Mutating a minibinder against a DJ-1/PfpI domain-containing protein

The target is a DJ-1/PfpI domain-containing protein from Alphaproteobacteria, possibly one domain of a longer chain. Its site is built from short helical stretches and neighboring loops, and the binder is a helical minibinder of 77 residues. All structures and binding outcomes here are computed, and none is measured.

Target sequence: MTSKNVLLFVTSHGNLGTTGHQTGFWYEELAAPYYVFKDAGFHPVIVTPKGGRPPIDPGSEGADFRTASVERFAADSEAQSALGNSVPFKDAPADPAAVFLVGGHGTMWDFPEWSGLARALEEADRGAKPVGAVCHGVAGLLSYRTNGRLPFVDQKKLTGFTNQEEAAVGLTAVVPFLLQTRLEEGGASFSEGGVFSEHTITDGLLVTGQNPVSSRRAAEAVLDLLGAK

Starting binder: QRERAREERLRAMRERLEKLNIEKMSDSQLRYVLAIVFQSMKLLGGEDGDDDFDFDDEEEDEAYREVKELRDEKKNQ

The binder's second helix lies across the target's W26, F65, V169 and F196, while its first helix and the connecting loop approach the target's A168 and V195. Each variant is built on, and compared with, the best design so far.

With Q29S/V33T/A35K/I36M, computed binding goes up. All four mutations sit in the second helix. S29 hydrogen bonds to target S197, which glutamine only grazed, and T33 keeps valine's contact with target F196 while adding a hydrogen bond to the V195 backbone. K35 forms a salt bridge with target D64, and M36, like isoleucine, rests against the target's W26, F65 and F196. The new polar contacts probably help, though no mutation can be credited alone. All four are carried forward.

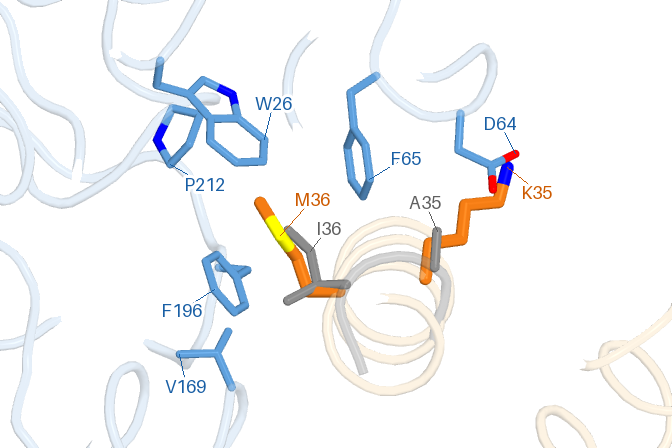
I36M and A35K near target W26, D64, F65 and F196, with old side chains gray, new ones orange and target residues blue. The close-ups each come from a single predicted structure, whose polar contacts are dashed; only those that persist from model to model count as bonds in the text.

N21P/V37A/F38R comes out ahead in the prediction and becomes the best design so far. In the binder's loop, P21 gives up asparagine's backbone hydrogen bond to target Q164 but lies against both Q164 and V195. A37 withdraws to the edge of target A168, and R38, like phenylalanine, has no lasting target contact. Removing an exposed aromatic ring may help, but the contacts leave the cause open.

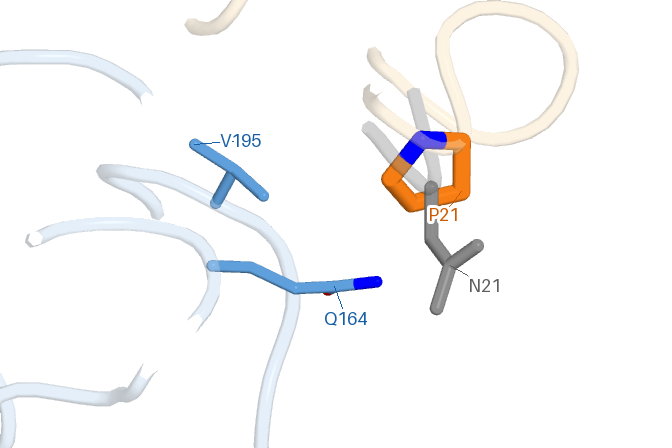
N21P beside target Q164 and V195.

Predicted binding is greatly reduced by T33L/M36V/Q39M/L43H. L33 loses threonine's contact with target V195, and the shorter V36 no longer reaches target W26. M39 does reach that ring but sacrifices glutamine's hydrogen bond to the target's G59 backbone, while H43 keeps the backbone bond to target H21. Poorer filling of the hydrophobic patch is a plausible cause.

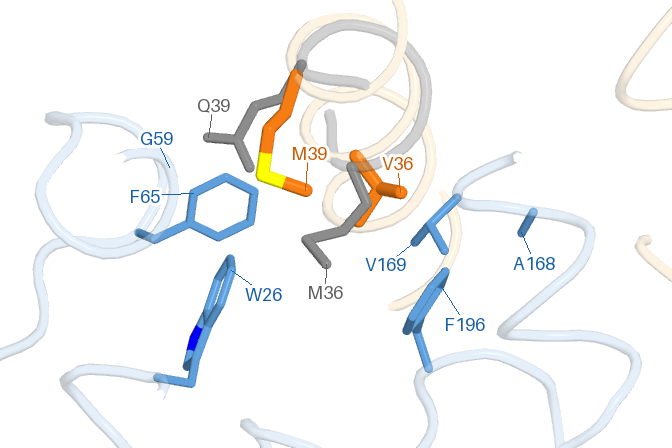
M36V and Q39M among target W26, G59, F65 and F196.

R16A/Y32L/L43Q/E60F is predicted to be severely damaging. In the first helix, alanine cannot replace arginine's hydrogen bond to the target's A168 backbone. L32 meets the same target residues as tyrosine, F65, F196 and V213, with less surface. Q43 gains a hydrogen bond to the target's Q22 backbone, and F60 removes a negative charge near target D64, but these evidently do not compensate.

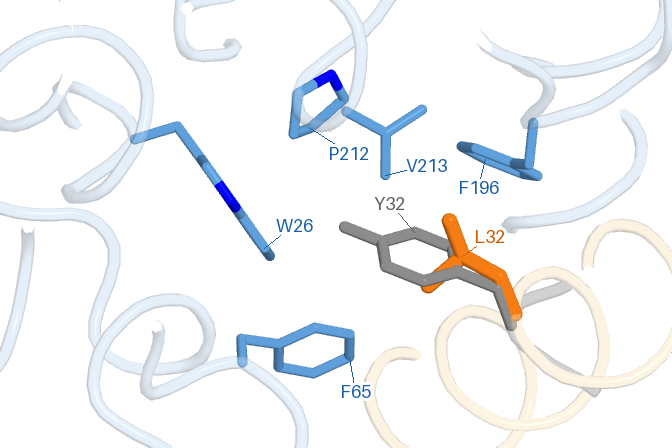
Y32L facing target F65, F196 and V213.

Computed binding goes down with L43E/E66I/D72A. Binder positions 66 and 72 stay clear of the target, so suspicion falls on E43. It gains a hydrogen bond to the target's G59 backbone, but loses leucine's packing against target H21 and brings a negative charge close to target D57.

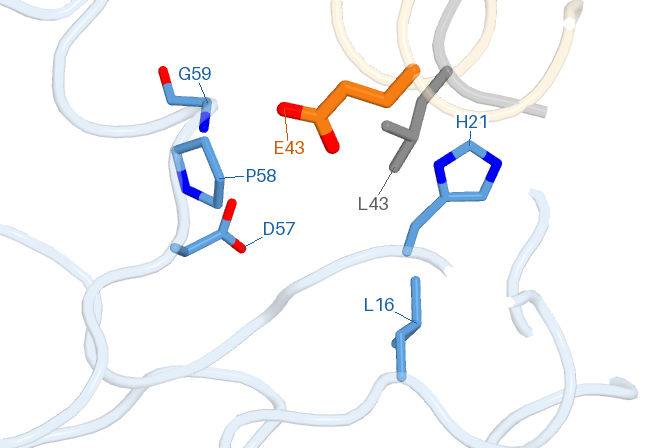
L43E near target H21, D57 and G59.

P21W/Y32W/L43S falls far behind in the prediction. The binder cannot be placed reliably, so its new contacts are unknown. Tryptophan may be too bulky where proline met target Q164 and V195, or where tyrosine met target F65 and F196, and serine offers little of leucine's nonpolar surface.

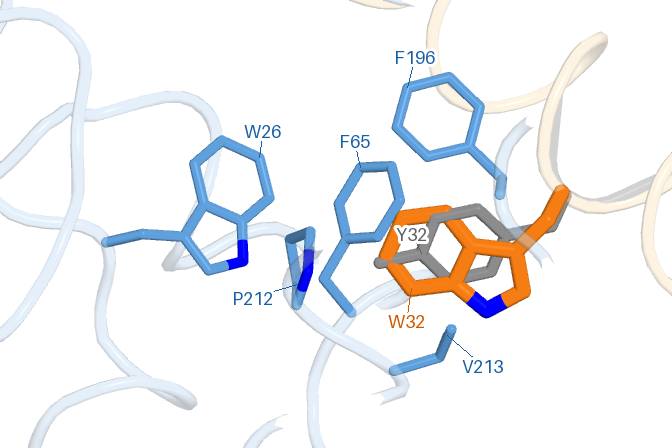
Y32W with target F65, F196 and V213.

For R16Q/A37H/E60R, predicted binding is sharply reduced. Q16 only brushes target A167 and loses arginine's bond to the A168 backbone. That spot is near the end of a target helix, where free carbonyls generally suit a long, positive hydrogen bond donor. H37 and R60 add no firm contact, and the salt bridge from binder K35 to target D64 disappears.

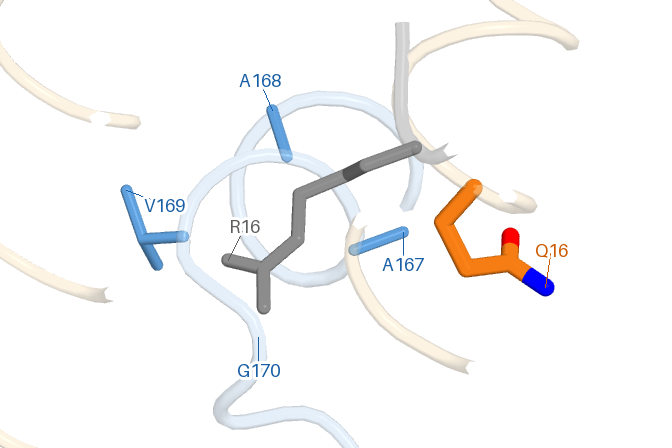
R16Q near target A167, A168 and G170.

L20Y/P21D/M25F, all in the binder's loop, sends computed binding steeply down. Y20 shifts from target A168 to A167, D21 only skims target Q164 and loses V195, and F25 takes over methionine's contact with V195. Binder R16 and T33 also lose contacts, suggesting that the bulkier loop seats its neighbors less well.

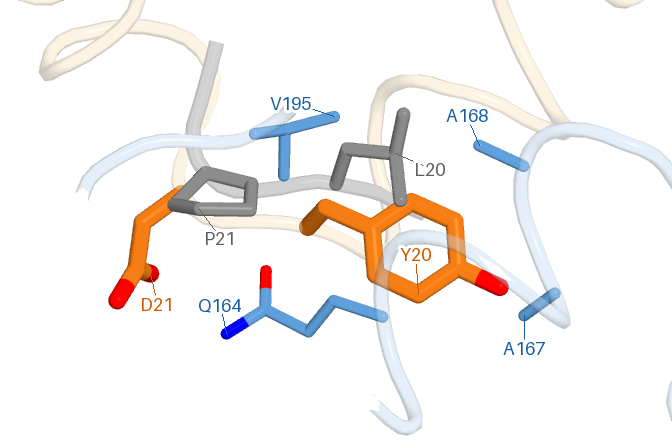
L20Y and P21D beside target Q164, A167, A168 and V195.

L20M/A37L/L43D also comes out far behind in the prediction. M20 keeps leucine's contact with target A168 but loses Q164, and L37 reaches A168 no better than alanine. D43, like glutamate before it, puts an acid near target D57, again suggesting repulsion.

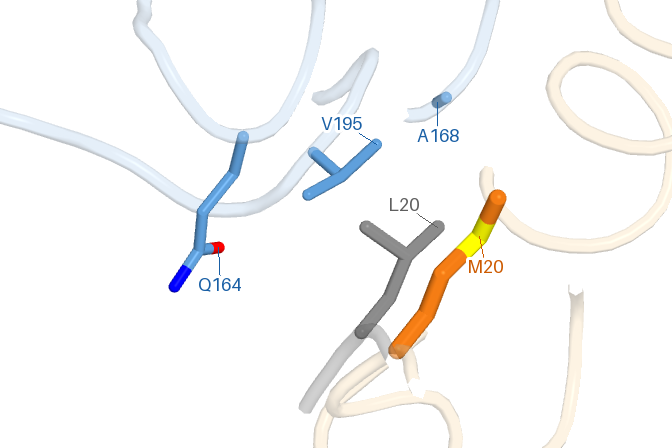
L20M near target Q164 and A168.

Predicted binding is reduced with Y32F/K35R/E60K, conservative as the first two mutations look. F32 retains tyrosine's target partners. R35 still lies along target D64 and F65 but lacks lysine's salt bridge, and binder R38 pairs with D64 instead. K60 hardly reaches that aspartate. Which residue supplies the positive charge may therefore matter.

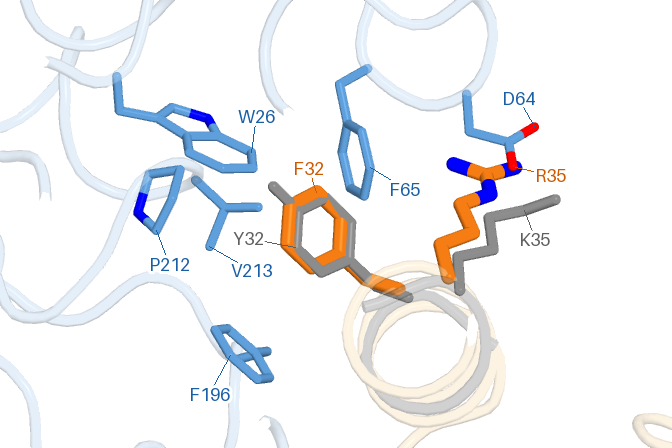
Y32F and K35R near target D64, F65, F196 and V213.

R16V/S29D/K35F is predicted to be highly damaging, and yields no trustworthy binding arrangement. Each mutation removes a side chain able to donate a hydrogen bond, at positions that faced target A168, V195 and D64, respectively. Losing these together could explain the result.

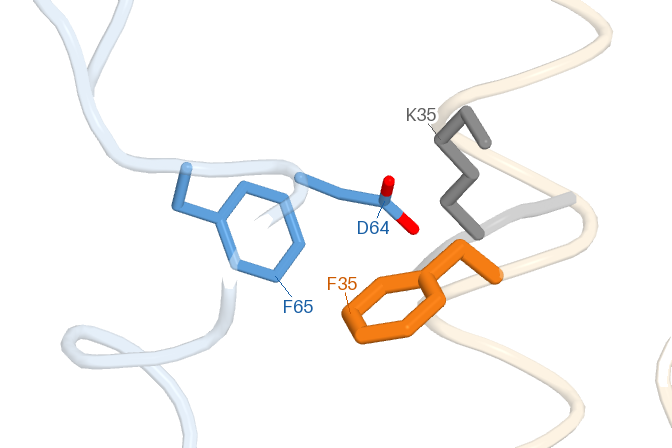
K35F beside target D64 and F65.

Computed binding drops a long way with R16Y/P21H/L44V. Y16 hydrogen bonds to the backbone of target A167 and G170 in place of A168, H21 on the binder makes only glancing contact with target Q164, and V44 loses leucine's contact with target T19. The new hydrogen bonds apparently cannot offset the lost charge and packing.

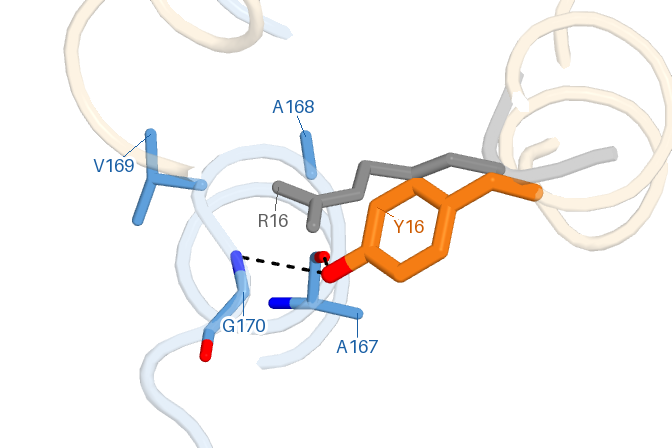
R16Y near target A167, A168 and G170.

With E3R/P21D/D51P, predicted binding is improved, and this becomes the best design so far. D21 trades proline's contact with target V195 for backbone and side-chain hydrogen bonds to Q164, whose amide is a natural partner for a carboxylate. The same mutation did not form these bonds alongside Y20 and F25, so it seems to depend on its neighbors. R3 and P51 lie away from the target but could contribute through the binder's fold or charge.

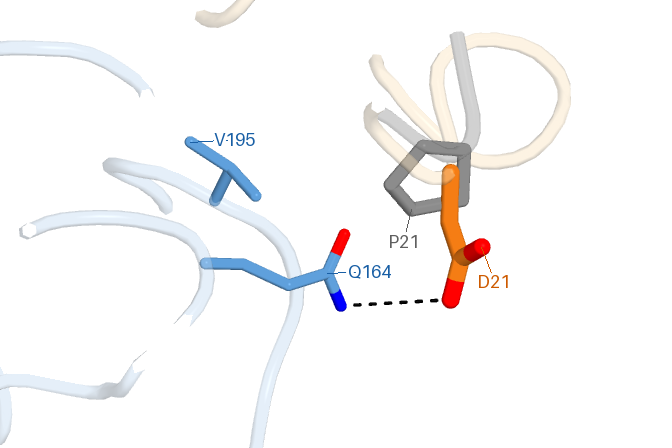
P21D with target Q164 and V195.

T33V/K35R/Q39M lands far behind in the prediction, with the binder's position too uncertain to read contacts. V33 lacks threonine's hydroxyl, R35 replaces the lysine that paired with target D64, and M39 removes an amide beside target G59. The loss may reflect a need for these particular polar side chains around the hydrophobic patch.

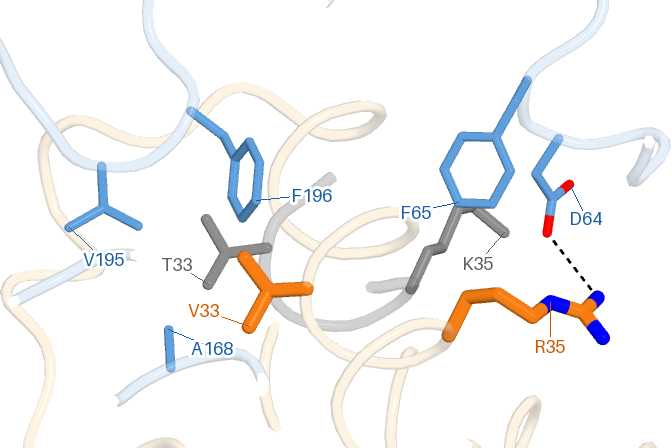
T33V and K35R near target D64, F65, V195 and F196.

Under Y32M/A37W/Q39T, computed binding goes down. M32 and T39 keep their predecessors' target partners, and even W37 scarcely meets target A168. Binder R16 moves its hydrogen bond from target A168 to A167, and L44 shifts from target T19 to L171. The contacts give no clear explanation, though methionine may fit the aromatic patch less well than tyrosine.

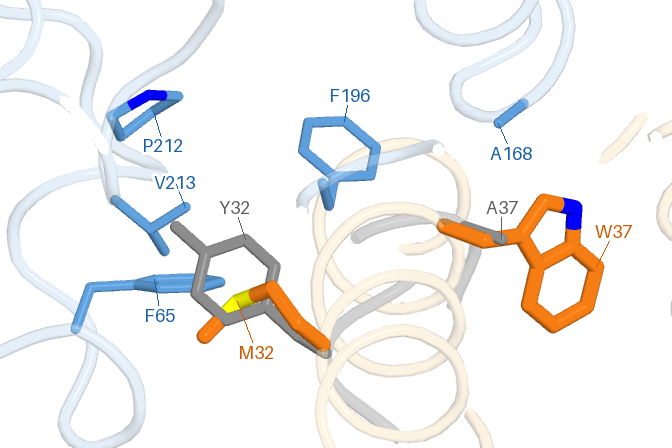
Y32M and A37W near target F65, A168, F196 and V213.

The best design overall is the E3R/P21D/D51P variant, which comes out far ahead of the start in the prediction and has a confidently modelled interface. Relative to the start, it carries E3R/N21D/Q29S/V33T/A35K/I36M/V37A/F38R/D51P.

Final binder: QRRRAREERLRAMRERLEKLDIEKMSDSSLRYTLKMARQSMKLLGGEDGDPDFDFDDEEEDEAYREVKELRDEKKNQ

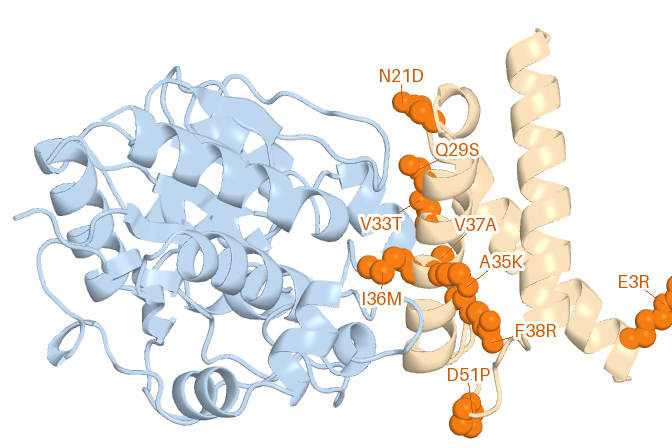
The final complex, with the target pale blue, the binder pale orange and side chains that differ from the start as orange spheres.

The predictions favor a hydrophobic center, with binder Y32 and M36 covering the target's aromatic patch around W26, F65 and F196. Around it they favor well-placed polar groups: R16 at the target's A168 backbone, D21 at Q164, small hydroxyl-bearing S29 and T33 along the V195 to S197 loop, K35 at D64, and Q39 beside G59. Leucines suit binder positions 20, 43 and 44, against target A168, H21 and T19. Binder M25 at target V195 and S40 at target V169 complete the interface, although S40 was never varied.

The predictions argue against acids at binder position 43, extra bulk in the connecting loop or at position 37, and replacing R16, Y32 or K35, even with similar residues. Because every variant combines several mutations, these preferences are inferences from the overall pattern.